Biochemist: The target is a putative pre-16S rRNA nuclease from Synergistota: MPRIICLDVGTVRIGVAVSDPLGMFAQGIAVWKAEGPWMDELERAFERYDTGCLLVGLPIREDGTIGPSAQRVQDVVKAIQRRFPMITVKYWDERYSTCTATGYLLEGNVSRRKRKQSVDKIAAAVILQSYMDAKGADRF

The starting minibinder is: LRILLIYLVRRYIAVLGKLNISQETYDEAYNYGMRTIAKLENSDDIDEQFRYIFDAQEYFQKFLREVAAQ

This is the structural model for those sequences.
Amino acid sequence: MPRIICLDVGTVRIGVAVSDPLGMFAQGIAVWKAEGPWMDELERAFERYDTGCLLVGLPIREDGTIGPSAQRVQDVVKAIQRRFPMITVKYWDERYSTCTATGYLLEGNVSRRKRKQSVDKIAAAVILQSYMDAKGADRF
Amino acid sequence: LRILLIYLVRRYIAVLGKLNISQETYDEAYNYGMRTIAKLENSDDIDEQFRYIFDAQEYFQKFLREVAAQ
Repeated sequence: MPRIICLDVGTVRIGVAVSDPLGMFAQGIAVWKAEGPWMDELERAFERYDTGCLLVGLPIREDGTIGPSAQRVQDVVKAIQRRFPMITVKYWDERYSTCTATGYLLEGNVSRRKRKQSVDKIAAAVILQSYMDAKGADRF
Repeated sequence: LRILLIYLVRRYIAVLGKLNISQETYDEAYNYGMRTIAKLENSDDIDEQFRYIFDAQEYFQKFLREVAAQ
């Protein structure tokens, strides 16, 4: 089964999750600073998990339109594809993740950096788990 | 927060039903997952809730590695 790396791309932080080798279960593994060398971190993740499969959460509006947040994520993905032209990228519409809105609300209730990183890891894991439940890792 | 964390644990438990494992092995992991849910339901401390889910993730990752090694 190919491992899937999932990004929850925020303006300040990027939450990261990965699938298990059996493609059944998502685990939050890291939080990268958007201002930092997250592209280098992503390269290391592709190498560590021996994968080119990247899932990215896409915060589409409830009415199905692309807003500023979704456009920002798409721009980040274009930069990723320029850096890593051989990877396979898929978007997962965050409206299909019943947990995504609650994850962002939890960030508003967490003041400490450690707690914020925990929220980001969980949010990324929820996005990936929702994808695997709906599609299965072997269909990437 | 609590609802999302419980969702994840329920998904981990659901994975157990797809594995070719003994009833004893299944029951052990199932009970661990259910105890984690009970801890999450009874905790109002966000730091405790994160500790419970991360411990559960480590438990189930180790469990899946052991099953895959058979």

How does it sit?

Structural biologist: Every structure and binding outcome here comes from computation rather than experiment. The binder uses its first and third helices. Its L5, L8, F50 and I53 gather around target I122, on a helix, while Y12, V15, L19, F60 and L64 cover the target loop carrying M24 and F25. Binder R11 and D47 form salt bridges with target D133 and R115, respectively.

Biochemist: Take that as the incumbent, the best design so far. Does the first step, E58D/Q61T, improve binding, or is it a liability?

Structural biologist: Neither; it's predicted to be neutral, so the incumbent stays. In helix 3, Q61 lies against target F25 and hydrogen-bonds to target Q27. The shorter threonine only grazes both, and D58 brushes Q27, where E58 has no stable contact. That hydrogen bond seems dispensable.

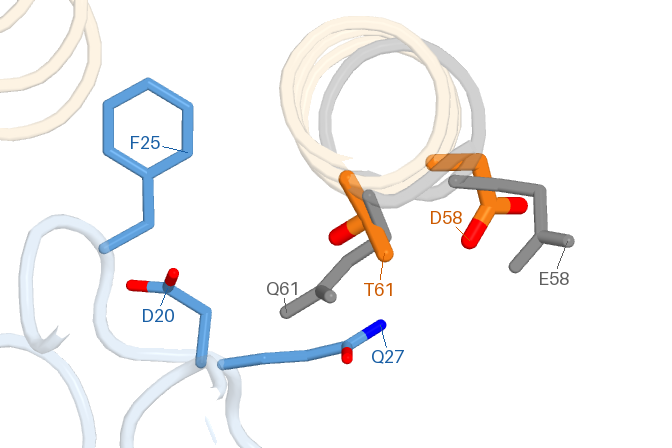
E58D/Q61T near target D20, F25 and Q27, with old side chains gray, new ones orange and target residues blue. These views use one predicted model apiece and draw its polar contacts as dashes; the text goes by what most predictions agree on, which may be fewer bonds.

Biochemist: What is the impact of L64R on binding strength?

Structural biologist: Predicted strength decreases. L64, in helix 3, rests against target D20 and F25. The arginine variant cannot be placed reliably, so a poor fit for its long, charged side chain is only an inference.

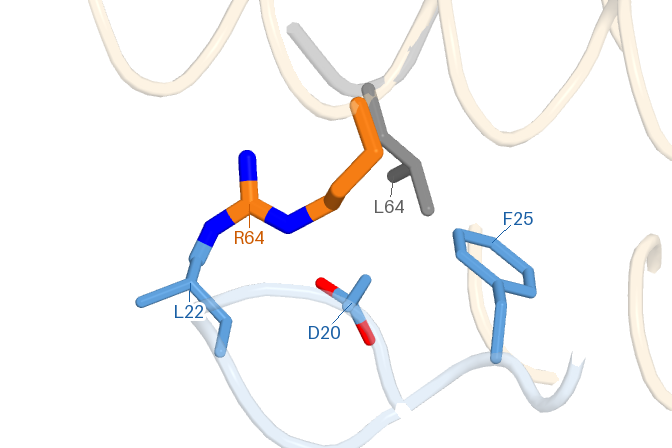
L64R near target D20, L22 and F25.

Biochemist: Tell me whether V15N affects binding.

Structural biologist: It seems to: modelled binding improves greatly, and this becomes the incumbent. Valine, in helix 1, simply touches target M24. Asparagine keeps that contact and hydrogen-bonds to the M24 backbone and target D133, probably because its small amide reaches polar partners that valine cannot satisfy. Binder Y7 loses its bond to D133, while Y12, K18 and F54 gain packing.

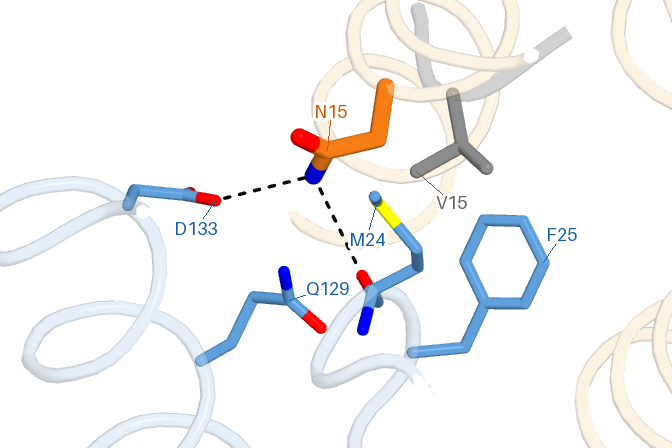
V15N among target M24, F25, Q129 and D133.

Biochemist: Could R11K weaken the interaction?

Structural biologist: Yes, it is predicted to. Lysine preserves the salt bridge from helix 1 to target D133 but loses arginine's packing against target Q129, suggesting that charge alone is insufficient.

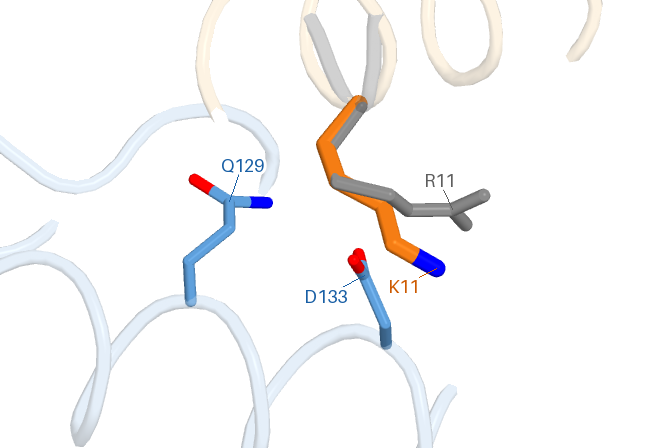
R11K beside target Q129 and D133.

Biochemist: Does L19F/L64Y bind more tightly or more loosely than the incumbent?

Structural biologist: Far more loosely, by prediction. F19, in a binder loop, adds target L22 to its M24 contact, while Y64 trades target D20 and L22 for M24. Binder N15 loses its bond to target D133. The rings may crowd the target loop, though neither substitution can be blamed alone.

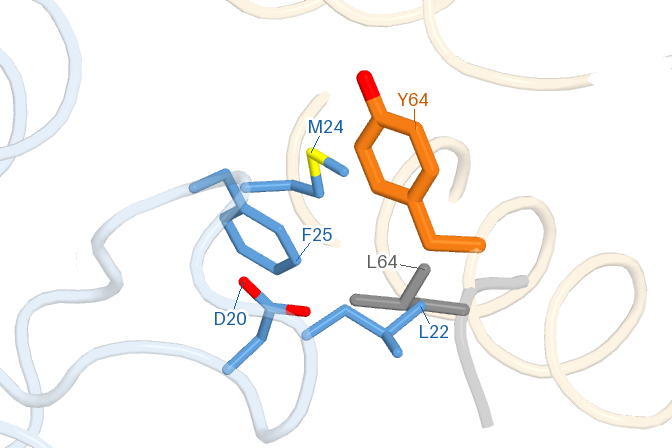
L64Y near target D20, L22, M24 and F25.

Biochemist: Is F54P expected to keep, gain or lose binding?

Structural biologist: It's expected to lose a great deal. F54 lies against target S118, K121 and I122, and proline holds none of them. Binder F50, Q57 and E58 lose contacts too, plausibly because proline distorts helix 3.

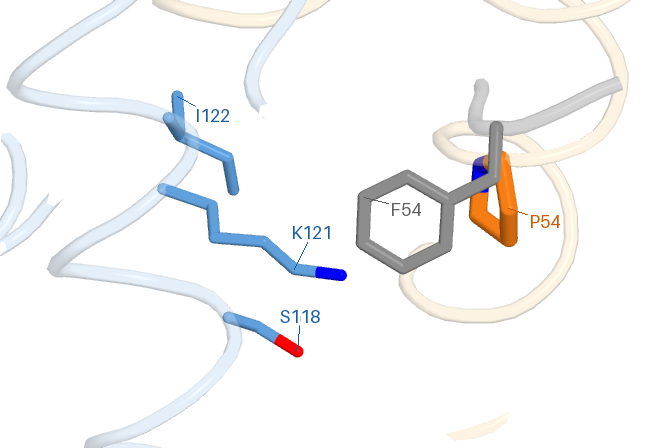
F54P opposite target S118, K121 and I122.

Biochemist: Is F60D an improvement or a liability?

Structural biologist: A large predicted liability. F60, in helix 3, meets target F25, and a charged aspartate would presumably be a poor partner for that ring. There is no dependable model of the variant's contacts to confirm this.

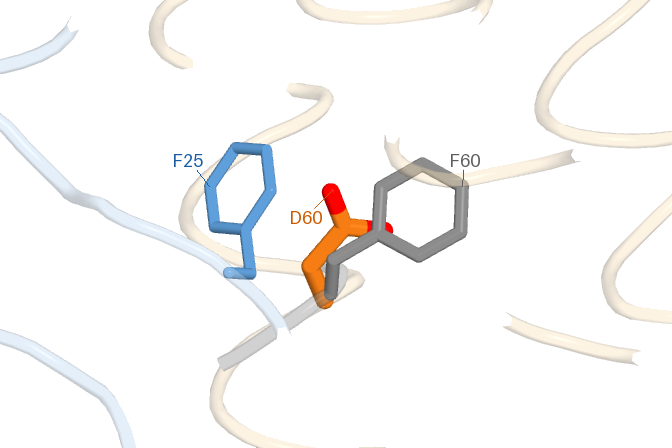
F60D beside target F25.

Biochemist: What does Y7I/Q61Y do to binding strength?

Structural biologist: Computed strength falls sharply. I7 gives up tyrosine's faint touch on target V126. Y61 reaches target R3 and D20 but lacks glutamine's bond to the target F25 backbone, and binder L8 leaves target I122. These mixed changes don't identify a single cause.

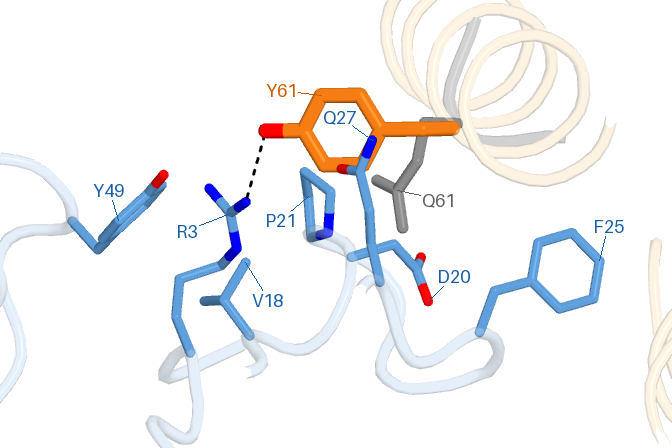
Q61Y near target R3, D20, F25 and Q27.

Biochemist: Does I46Y affect binding?

Structural biologist: It doesn't appear to in the predictions, so I46 stays. This helix 3 residue skims target N109; tyrosine settles against target V110 without evident benefit.

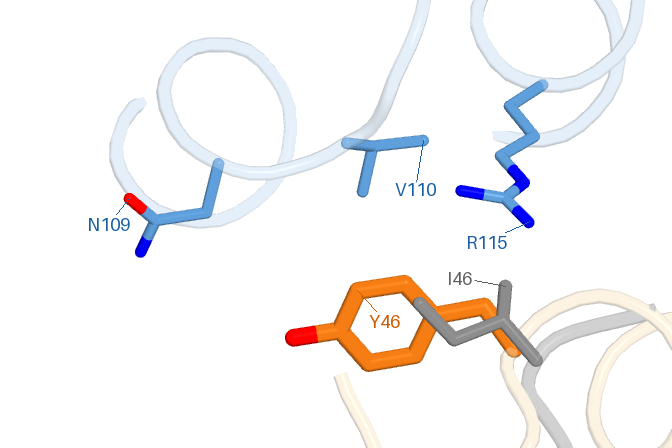
I46Y near target N109, V110 and R115.

Biochemist: Could N15R/F50L weaken the interaction?

Structural biologist: Yes, the modelled interaction weakens. R15 still bonds to the target loop's backbone and forms a salt bridge with target D133. In helix 3, L50 touches target R115 but gives up phenylalanine's contacts with V119 and I122. Lost hydrophobic packing may outweigh the polar gains, but the substitutions aren't separated.

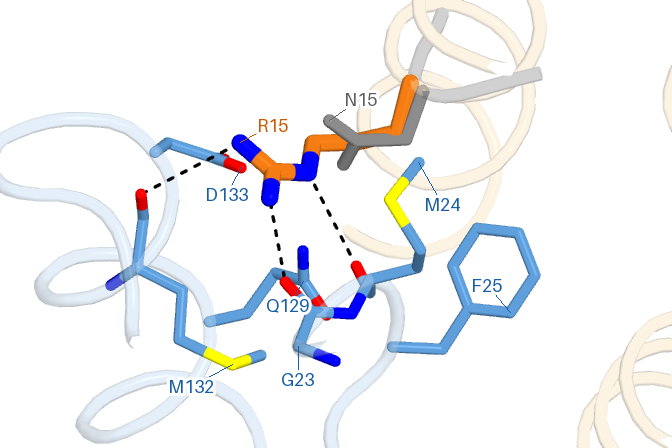
N15R among target G23, M24, F25 and D133.

Biochemist: Is Y7H tighter or looser than the incumbent?

Structural biologist: Neither; it's predicted to bind about as well and isn't kept. Y7 hardly reaches target V126, and histidine finds no lasting partner. Binder L8 loses target I122 and V126, with no apparent cost here.

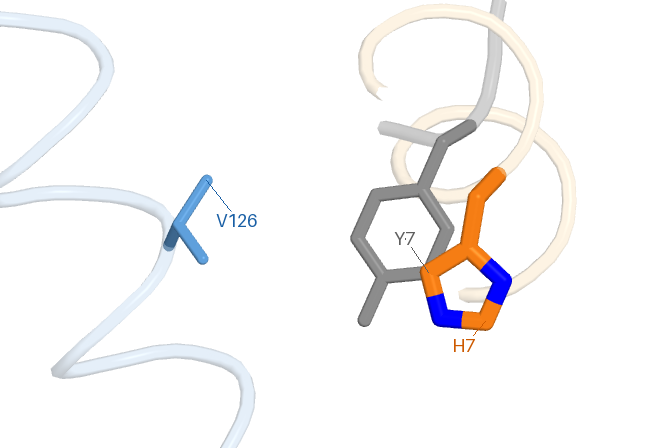
Y7H near target V126.

Biochemist: Should Q57L keep, gain or lose binding?

Structural biologist: A large loss is expected. Q57, in helix 3, rests on target Q27 and hydrogen-bonds to the target G28 backbone. Leucine does neither, and binder F54 loses some packing too. The site appears to need a polar group facing that backbone.

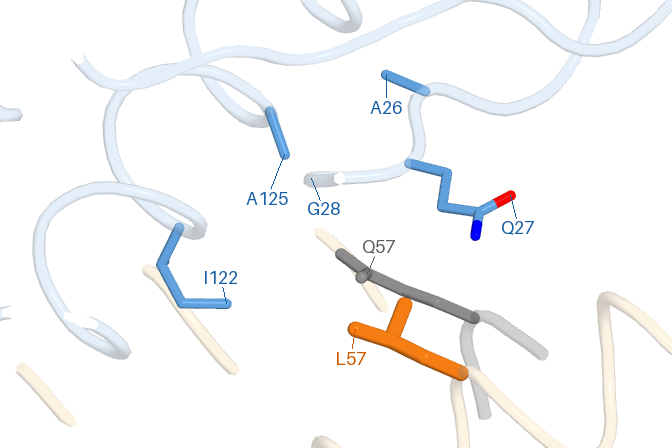
Q57L near target A26, Q27 and G28.

Biochemist: Does L8F help binding, or is it a liability?

Structural biologist: It's a predicted liability. L8, in helix 1, fits against target I122, V126 and Q129. Phenylalanine exchanges I122 for A125, and binder R11 and N15 lose packing on target Q129 and M24, respectively. The ring may be too bulky to sit as leucine does.

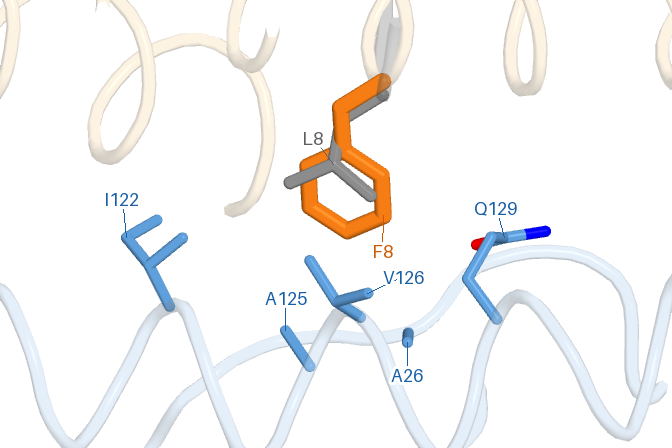
L8F among target I122, A125, V126 and Q129.

Biochemist: How does L1V/L8H change binding strength?

Structural biologist: It decreases in the model. At the binder's tip, V1 brushes target V110, where L1 has no stable contact. H8 shifts from target I122 to A125, and binder N15 loses its hold on target M24. The resemblance to L8F points toward position 8, without isolating it.

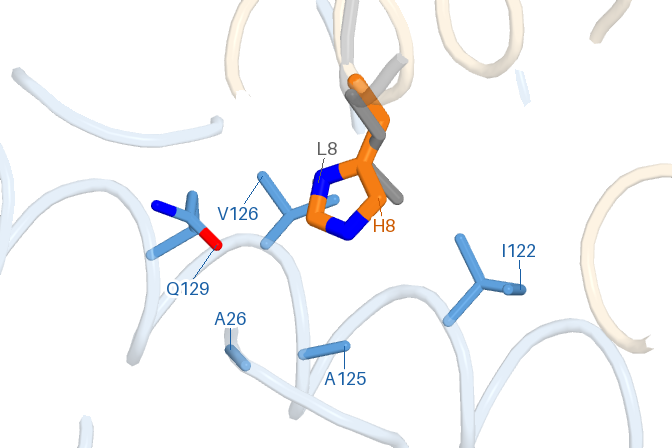
L8H among target I122, A125, V126 and Q129.

Biochemist: Tell me whether L19I/F50M affects binding.

Structural biologist: It seems to: predicted binding weakens. I19 keeps leucine's contact with target M24, but M50 loses target V119 and binder F54 loses target I122. Methionine may cover this helix less well than a broad ring, though L19I could contribute.

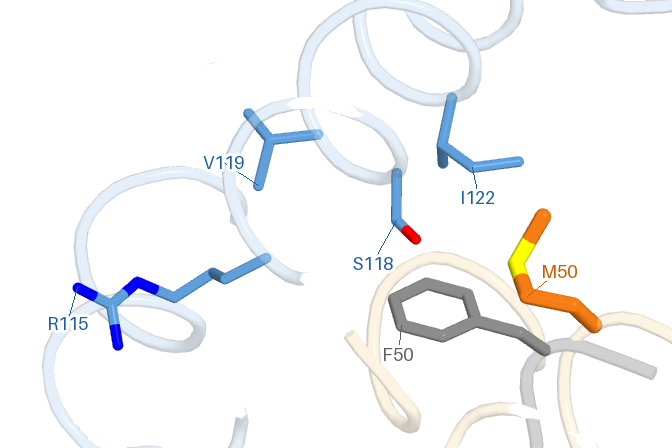
F50M opposite target R115, S118, V119 and I122.

Biochemist: Could I3P/L4T weaken the interaction?

Structural biologist: Unlikely; it's predicted to strengthen it, and both substitutions join V15N in the incumbent. Binder position 3 has no steady partner either way, and proline is generally easier to accommodate at a helix's start. L4 presses on target I122 and V126, whereas T4 only skims those and target C99, T100 and A101. The contacts don't explain the gain.

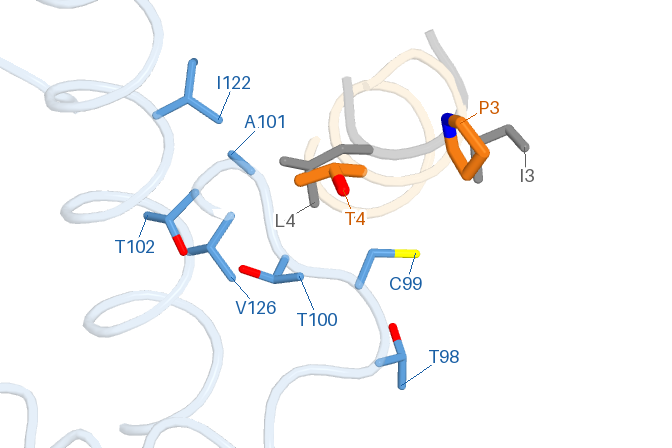
I3P/L4T near target C99, T100, A101, I122 and V126.

Biochemist: Does L8W/Q57M bind more tightly or more loosely than that incumbent?

Structural biologist: Much more loosely, as computed. W8 loses target I122 and A125, while M57 retains target Q27 but lacks the bond to the G28 backbone. Both echo earlier steps, so excess bulk and a missing amide may each matter.

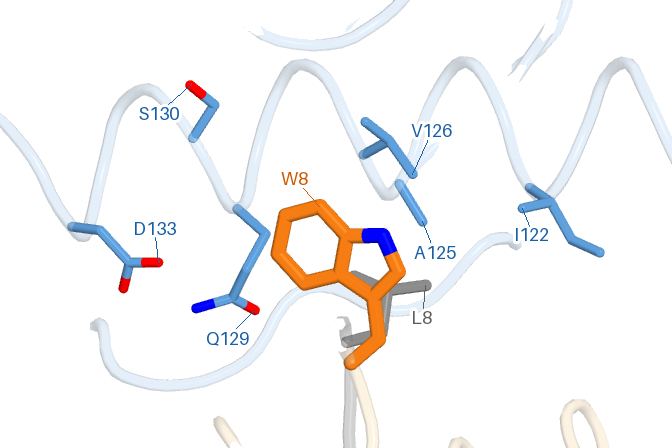
L8W among target I122, A125, V126 and Q129.

Biochemist: Is L64G likely to keep, gain or lose binding?

Structural biologist: It's expected to gain, and is carried forward. Glycine only grazes target D20, L22 and F25, which leucine packs against. However, binder L19 now reaches target L22, F63 meets target F25, and Q61 hydrogen-bonds to target R3. Removing the side chain may let its neighbours settle closer.

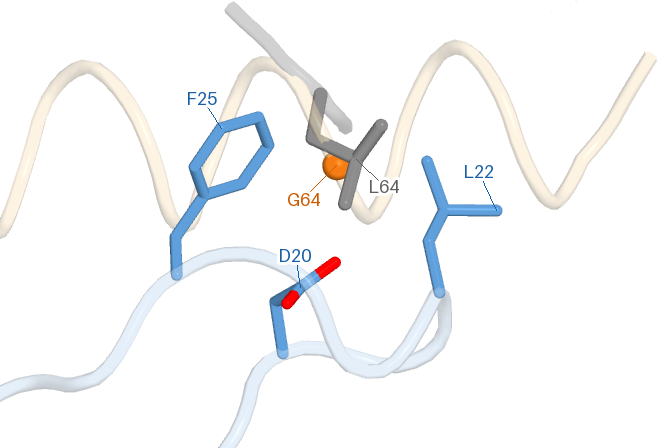
L64G near target D20, L22 and F25.

Biochemist: Does Q61M improve binding, or is it a liability?

Structural biologist: Neither; the prediction is neutral, and Q61 stays. Methionine gives up hydrogen bonds to target R3 and the F25 backbone but adds packing against target V18 and S19, which may compensate.

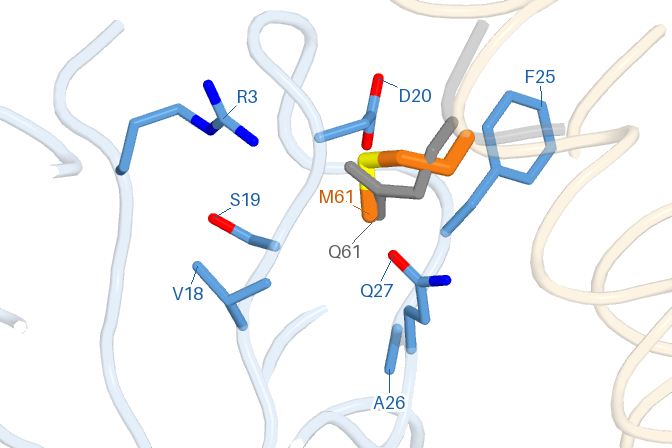
Q61M among target R3, V18, S19, D20, F25 and Q27.

Biochemist: Which design ranks best overall?

Structural biologist: The one carrying I3P/L4T/V15N/L64G, with a confidently modelled interface and far better predicted binding than the start: LRPTLIYLVRRYIANLGKLNISQETYDEAYNYGMRTIAKLENSDDIDEQFRYIFDAQEYFQKFGREVAAQ

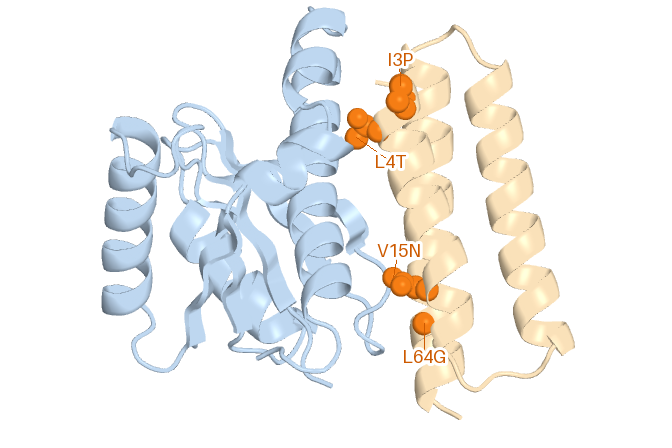
The final complex, with the target pale blue, the binder pale orange and side chains that differ from the start as orange spheres.

Biochemist: What does this target want from a binder?

Structural biologist: The predictions favor hydrophobic cover on two patches. Binder L8, F50 and F54 meet the target helix around I122, with leucine preferred to rings at 8 and phenylalanine apparently suiting 50 and 54. Binder F60 and L19 cover the target loop at F25 and M24.

They also favor well-placed polar groups on the binder: asparagine at 15 linking the target M24 backbone and D133, arginine at 11 pairing with that same aspartate, and glutamine at 57 reaching the target G28 backbone. Binder position 64 does best as glycine, and P3 with T4 helps as a pair. Positions 7, 46 and 61 tolerate some changes. On the same evidence, avoid proline at 54, aspartate at 60, nonpolar replacements at 57, and large side chains at 8 or 64.